# Tuning an antibody interface against an XRE-family regulator

The target was an XRE-family transcriptional regulator from Betaproteobacteria, possibly a single domain of it. The site combined helical surfaces with neighboring loops and held both charged and hydrophobic side chains. All structures and binding outcomes described here were computed rather than measured.

Target sequence: MKTRVIDGIEIEESSGNVYADLGMPDAEEMLVKCHLAMKIEEIIKSRRWTQQQAAEVLGMPQPKLSKMLRGQFRGISQAKMLECLNLLGRDVQIVVGPARRTRARAAGRLDVVFA

Starting antibody Fv: VH: QVQLQQSDAELVKPGASVKISCKASGYTYTFSRIHWVKQKPEQGLEWIGYITIQTGTTKYNEKFKGKATLTADKSSSTAYMQLNSLTSEDSAVYFCKMGQDGYWGQGTTLTVSS VL: DIVMTQSQKFMSTSLGNRVSVTCKASQNKPILIAWFQQKPGQSPKTLIYSDTKRFSGVPDRFTGSGSGTDFTLTINNVQSEDLAEYFCQQSFRGTATFGGGTKLEIK

Here is the predicted structure of the unmutated complex.
């Protein structure tokens, strides 16, 4: 089980949505961004790059990268974060799964899956 | 399983324009870049630029700015490259490639003949 | 611009041998290296991406290695189907440049 502290909140990949548990109005968007940030950081660490080197690869200021990796990504679009994954050498595929077998009111979810 | 199908070979006159297509299949939506690459006979590969189909975001090799224009159609998962003001130096095989290191199209041969 | 140099344009070997194709970057930047195989009349095929990762379906006798400015594609137990031209590619900040290629001949 992998955990990370984002904005003072411990995030578990196998748990539900901690942002919803805290009553945040954009909880689903925040959870997706959290998972994307975790994948970006994991890739950077696997390359043994410093944050400054990673910022150079991503074409962004190092302070902005640092904020994103610490959970300050509300102002960064999902599209921008997916482009970061592309710059880190990762192709990203969007897969629309089958309809949920739950009640009609249940919304689908967006998951981030690491290959 | 991912497949990139490019449009057929083109024979065109100098000064004309041509639009080459690259249709992605196997996955309906990718957030991977479609790169375009030029290869002249007996020469190496030259990167032209990329487009992200889902956002329309482009980046160009400076050498090809003004020569190439990259566009995309999200609904058909198709990327396009338009080459303008053609000269004999534009005669080459042009490839599309999904992602930085991914699958390659079959190539489109462009012949510019006076 | 980061120039990628493949100093050997031609290499010759025998079946079963081990060969190394080299590629040198003009700058020491945090680049990503890919290796491609191209046979005459065909499009390139990806062998290695992200420096060392084999693309789907690529035999494990192909390995990528290197760091800094010096990168190597190693082909172990060379087979007859390995007759091809091999290109390195770097990517950095969304741009890419290719090496000049190395043609492998098999006796």

Residues are numbered sequentially along each chain, not by an antibody scheme. Initially, heavy-chain CDR-H1 lay against target A79, L82, E83, N86, L87, D91, V92 and I94, while the light chain met target R47, W49, E56, V57 and L88. Each variant was built on and compared with the baseline, the best design up to that point.

## The aromatic contacts and light-chain loops

Combining heavy-chain F31W with light-chain L32N and S50D made predicted binding much weaker. F31 had rested on target A79, L82, E83 and V92, L32 had covered target W49 and L88, and S50 had only grazed the target. No reliable pose emerged, so no individual mutation could be blamed.

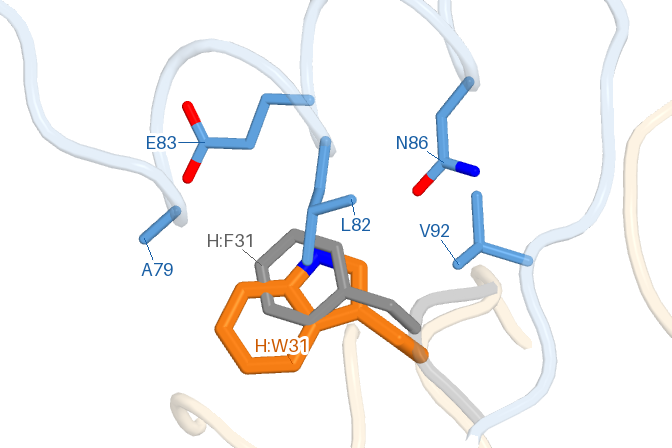
Heavy-chain F31W near target L82, E83 and V92, with the old side chain gray, the new one orange and target residues blue. In every panel, a dashed line is a polar contact in that particular model; the text counts only contacts that most of the models share.

Light-chain K53S, in CDR-L2, was predicted to be neutral. The lysine had sat near target R90, another positive charge, whereas serine made no persistent contact. That repulsion apparently cost little, and the baseline kept K53.

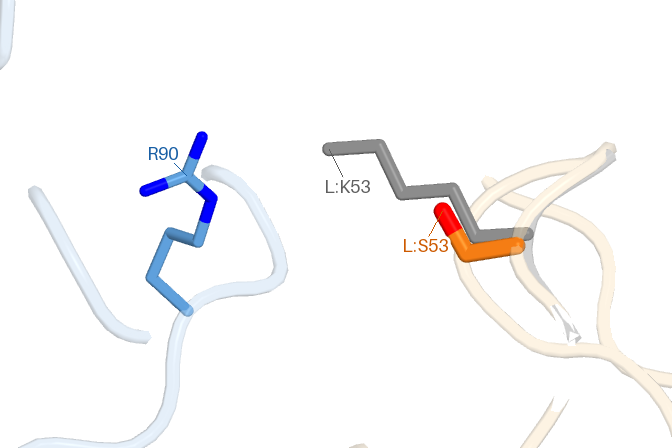
Light-chain K53S beside target R90.

Pairing light-chain P30T with K53S had a strongly negative predicted effect, leaving no dependable pose. Since K53S alone was neutral, P30T was the likelier cause. Proline had lain against target W49 and V57, and its ring may also have held CDR-L1 in shape.

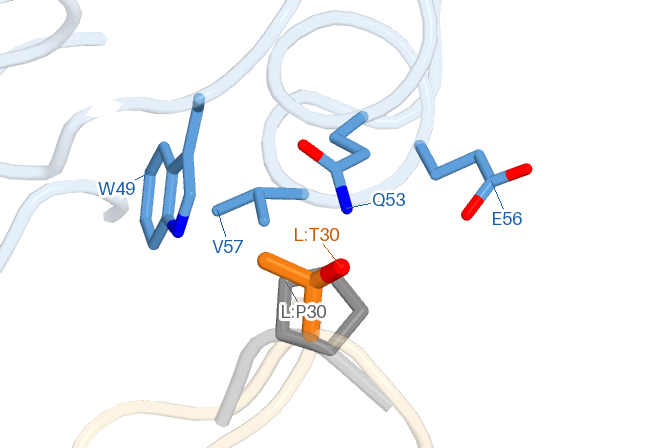
Light-chain P30T near target W49, Q53, E56 and V57.

With light-chain K29F, L32F and F92L, the modelled interaction became much weaker. These replaced a salt bridge to target E56, a leucine on target W49 and L88, and a ring on target E56 and V57. The complex could not be modelled confidently, and the effects were inseparable.

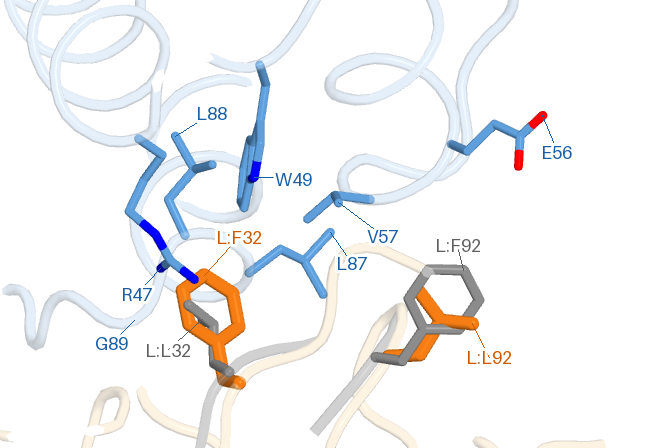
Light-chain L32F and F92L near target W49, E56, V57 and L88.

Light-chain S50D alone strengthened predicted binding and entered the baseline. Serine had only brushed target R47 and G89, but aspartate formed a salt bridge with R47, which already paired with light-chain D51. The arginine seemed to welcome more negative charge, suggesting that the first variant had suffered from its other mutations.

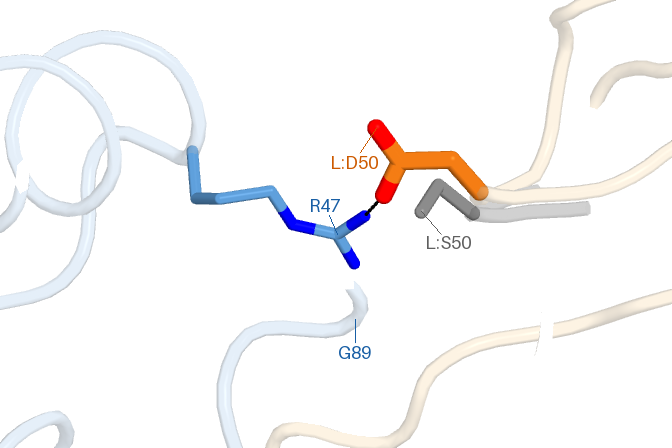
Light-chain S50D beside target R47 and G89.

## The heavy-chain loops around target N86 and D91

Heavy-chain S32A, R33Q and D101G together were predicted to be beneficial, and all were carried forward. A32 gave up serine's hydrogen bonds to target D91 and V92 but still rested on D91. Q33 kept arginine's contact with target N86 while losing L87. In CDR-H3, G101 removed a negative charge close to target D91, and elsewhere heavy-chain T55 gained a hydrogen bond to target E83. Relief of repulsion was a plausible explanation, although no mutation was isolated.

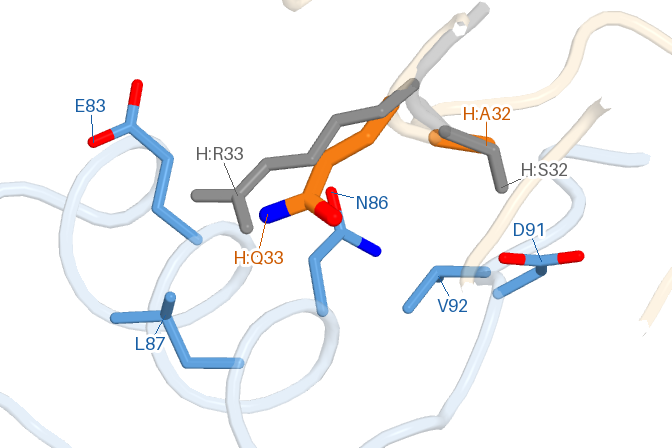
Heavy-chain S32A and R33Q near target N86, L87, D91 and V92.

Heavy-chain Y29R and F31L with light-chain D51A proved far inferior by the score. R29 kept the backbone hydrogen bond to target I94 but lost tyrosine's packing there. L31 touched target L82 and V92 without reaching A79, E83 or N86, and A51 lost the salt bridge to target R47. Hydrogen bonds from heavy-chain T55 and T57 to target E83 also disappeared, so the cost may have been shared.

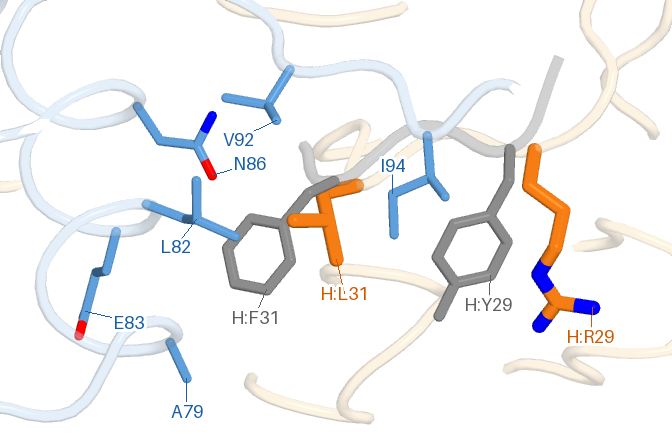
Heavy-chain F31L and Y29R near target L82, E83, N86, V92 and I94.

Predicted binding fell sharply with heavy-chain A32K and Q100N. Lysine might have paired with target D91, but instead it lost alanine's contact there and merely grazed target N86. The shorter N100 lay on target G89 without glutamine's hydrogen bond to the target N86 backbone. A nearby opposite charge did not guarantee a salt bridge.

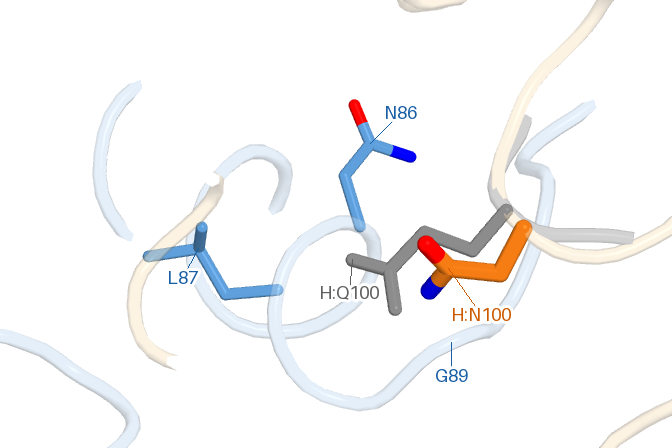
Heavy-chain Q100N near target N86, L87 and G89.

## The contacts around target I94, R47 and V57

Heavy-chain Y29D with light-chain D51W weakened the modelled interaction. D29 preserved both the packing and the backbone hydrogen bond with target I94. W51 traded a salt bridge for packing on target R47 and W49, and light-chain I31 lost its backbone hydrogen bond to R47. The lost polar contacts offered the likelier explanation.

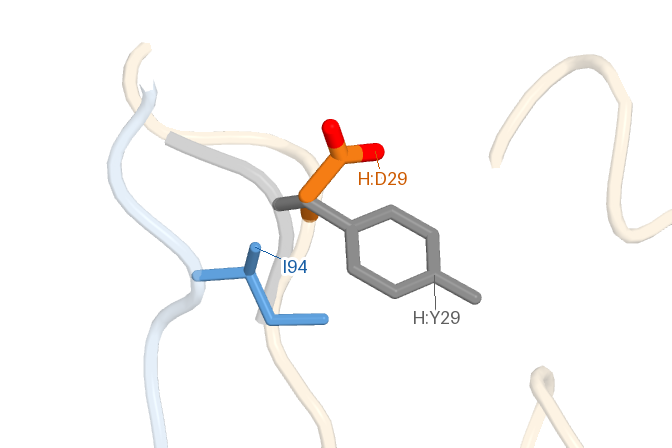
Heavy-chain Y29D beside target I94.

The combination of heavy-chain A32G and light-chain F92P was predicted to be highly deleterious. Glycine lost alanine's contact with target D91, and proline lost the ring's hold on target E56 and V57. The light-chain K29 salt bridge to E56 and the heavy-chain F31 backbone bond to target N86 went too. Both mutations alter backbone flexibility, which may have unsettled their neighbors.

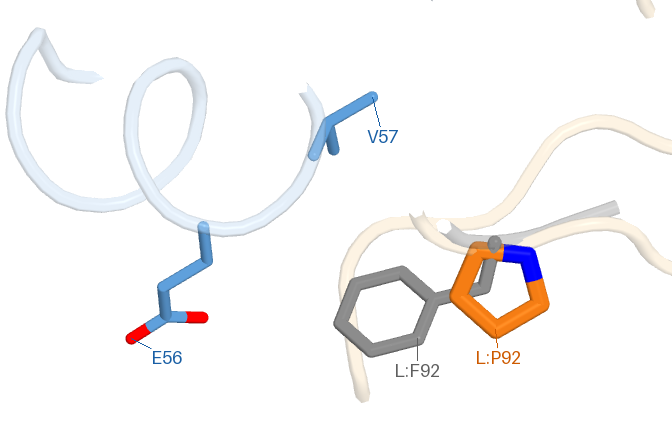
Light-chain F92P beside target E56 and V57.

Heavy-chain T52I with light-chain R93A had a positive predicted effect and became the baseline. In CDR-H2, threonine had hardly reached the target, whereas isoleucine settled against target E83, as did heavy-chain T57. In CDR-L3, alanine kept contact with target V57 but surrendered arginine's packing and hydrogen bond with E56. A closer fit along E83's hydrocarbon portion may have helped, though neither mutation was tested alone.

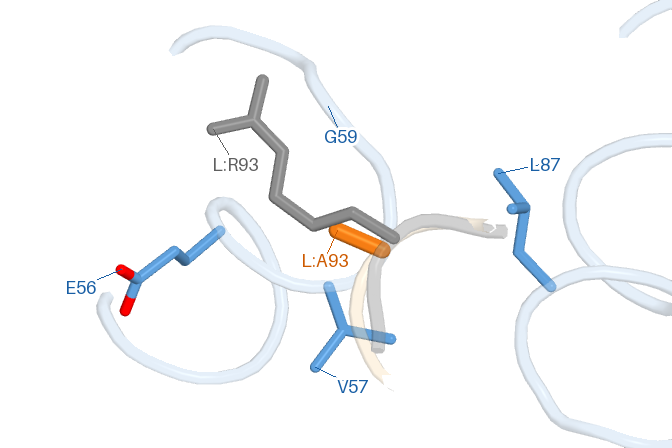
Light-chain R93A near target E56 and V57.

Heavy-chain Y27F and F31L with light-chain D50S left predicted binding far weaker. F27 retained little of tyrosine's contact with target Q93. L31 reached target I94 but lost E83 and N86, and CDR-H2 contacts with E83 loosened. S50 gave up the salt bridge to target R47, undoing an earlier gain and probably explaining part of the decline.

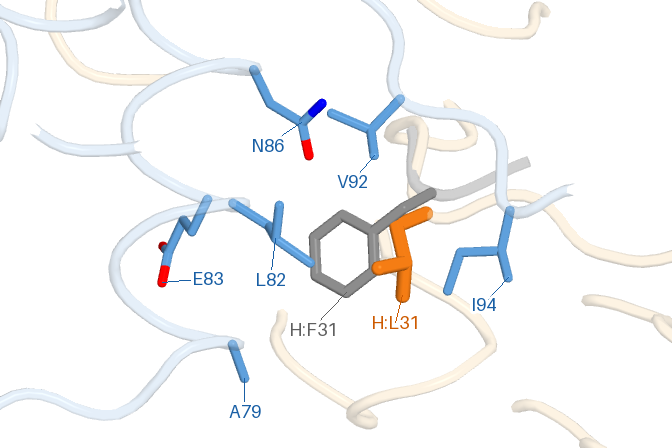
Heavy-chain F31L near target L82, E83, N86, V92 and I94.

## CDR-L3 and its neighbors

Light-chain G94D was inferior by the score. Both residues only skimmed target L87, so direct contacts explained little. Heavy-chain Q100 lost its hydrogen bond to the L87 backbone and heavy-chain T57 its packing on target E83, hinting at an indirect disturbance.

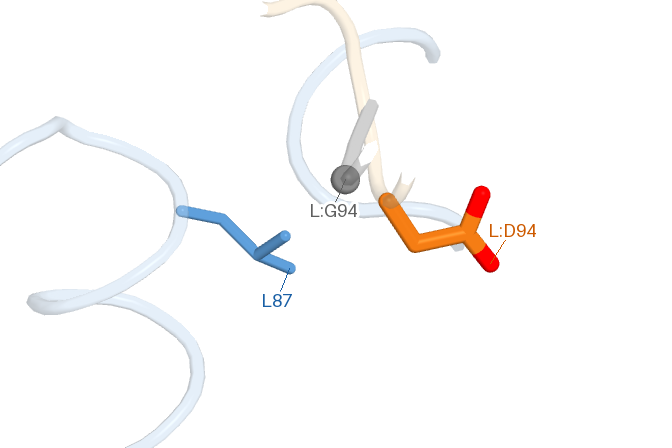
Light-chain G94D beside target L87.

Heavy-chain Q33R with light-chain D50S and A93R made the modelled interaction much weaker. These reversions replaced residues touching target N86, R47 and V57, respectively, and no credible pose remained. All shifted the binder toward positive charge, but their separate effects were unknown.

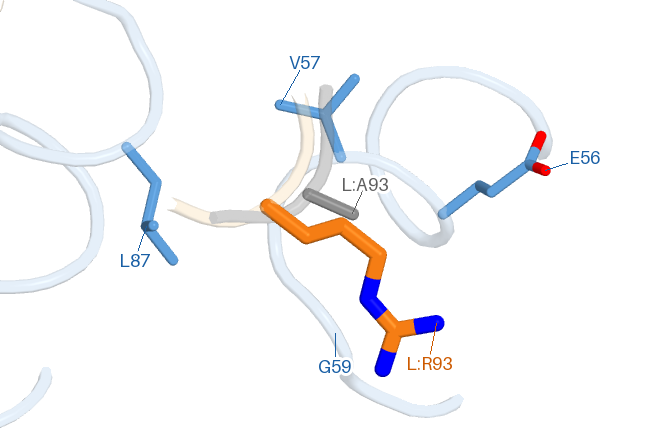
Light-chain A93R near target E56 and V57.

For light-chain D51W with F92V, the predicted effect was negative. W51 again exchanged its salt bridge for packing on target R47 and W49, and light-chain I31 again lost its bond to R47. The smaller V92 touched target V57 but no longer E56. A new backbone hydrogen bond between light-chain A93 and target V57 apparently did not compensate.

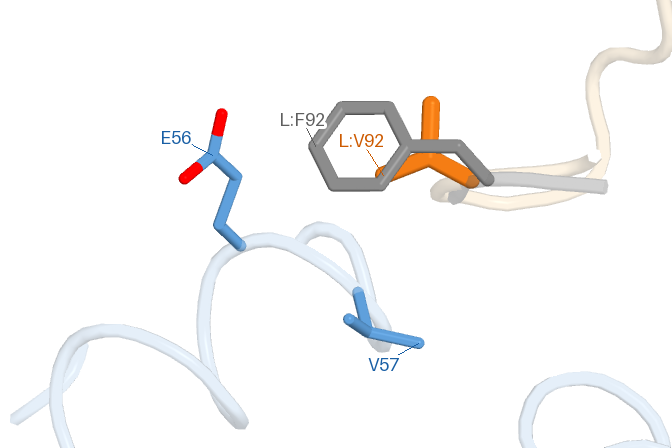
Light-chain F92V beside target E56 and V57.

## CDR-H1 and CDR-H2 along the target helix and loop

Heavy-chain T30S and A32P were predicted to be severely deleterious together, and gave no trustworthy pose. T30 had only brushed target D91, V92 and Q93, while A32 had rested on D91. Proline restricts the backbone and lacks an amide hydrogen, so it may have disrupted the neighboring backbone pairing with target V92.

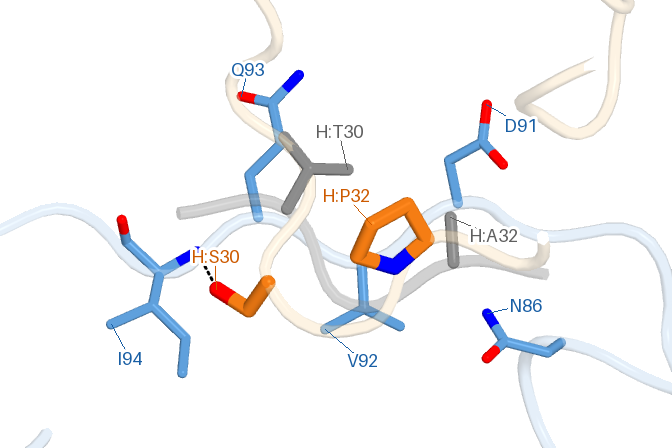
Heavy-chain T30S and A32P near target D91, V92 and Q93.

Heavy-chain F31D alone greatly weakened predicted binding. Aspartate still touched target L82 and V92 and hydrogen-bonded to N86 and V92, but it lost the ring's packing on E83 and N86. Heavy-chain T55 and Q100 also lost hydrogen bonds. A small, charged side chain probably suited this partly hydrophobic surface poorly, especially beside the acidic E83.

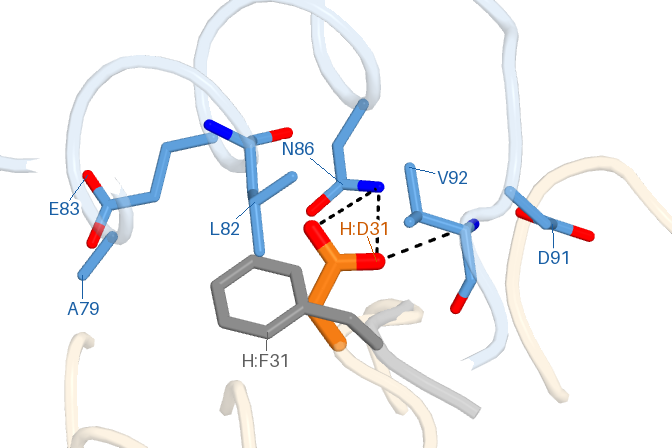
Heavy-chain F31D near target L82, E83, N86 and V92.

With heavy-chain I52Y, the modelled interaction grew weaker. Tyrosine kept contact with target E83 and added packing and a hydrogen bond with N86. However, heavy-chain Q33 lost N86, and heavy-chain T55 and T57 lost their hydrogen bonds to E83. The larger ring seemed to gain contacts at its neighbors' expense.

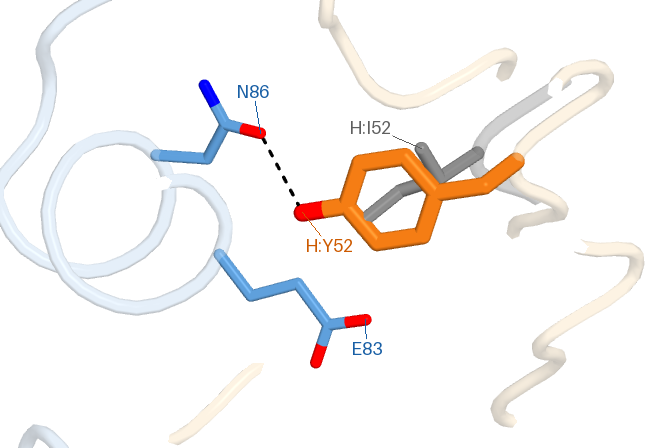
Heavy-chain I52Y beside target E83 and N86.

## What the predictions favor at this site

The best design carried heavy-chain S32A, R33Q, T52I and D101G with light-chain S50D and R93A. Its predicted binding was far stronger than that of the starting antibody, and its interface was modelled with confidence.

Final design: VH: QVQLQQSDAELVKPGASVKISCKASGYTYTFAQIHWVKQKPEQGLEWIGYIIIQTGTTKYNEKFKGKATLTADKSSSTAYMQLNSLTSEDSAVYFCKMGQGGYWGQGTTLTVSS VL: DIVMTQSQKFMSTSLGNRVSVTCKASQNKPILIAWFQQKPGQSPKTLIYDDTKRFSGVPDRFTGSGSGTDFTLTINNVQSEDLAEYFCQQSFAGTATFGGGTKLEIK

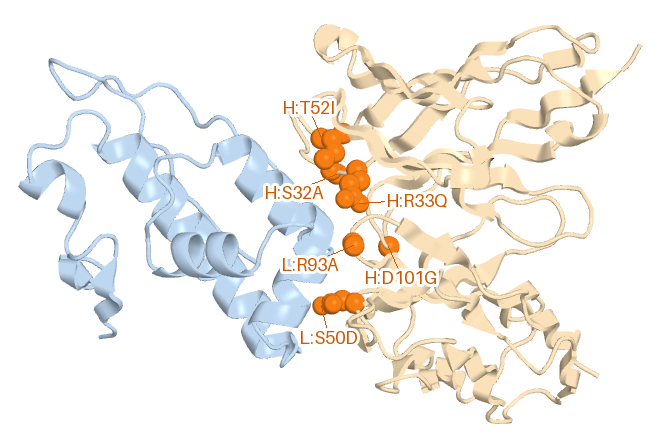
The whole final complex, with the target pale blue, the binder pale orange and side chains that differ from the start shown as orange spheres.

The clearest evidence, from single mutations, favored phenylalanine at heavy-chain 31 against target L82, E83, N86 and V92, and aspartate at light-chain 50 facing target R47. It also favored isoleucine over tyrosine at heavy-chain 52, and glycine over aspartate at light-chain 94.

The remaining preferences came from combined mutations and were less certain. On the heavy chain, the predictions favored backbone pairing of Y29 and F31 with target I94 and V92, a small alanine at 32, no negative charge at 101 near target D91, and preserved hydrogen bonds from T55, T57 and Q100. On the light chain, they favored acidic D51 at target R47, basic K29 at target E56, and hydrophobic P30, L32 and F92 over target W49, V57 and L88. Alanine sufficed at light-chain 93, and serine or lysine served equally at 53.

The predictions argued against trading the salt bridges to target R47 for bulk, putting proline or glycine at heavy-chain 32, or adding contacts that displace the hydrogen bonds around target E83.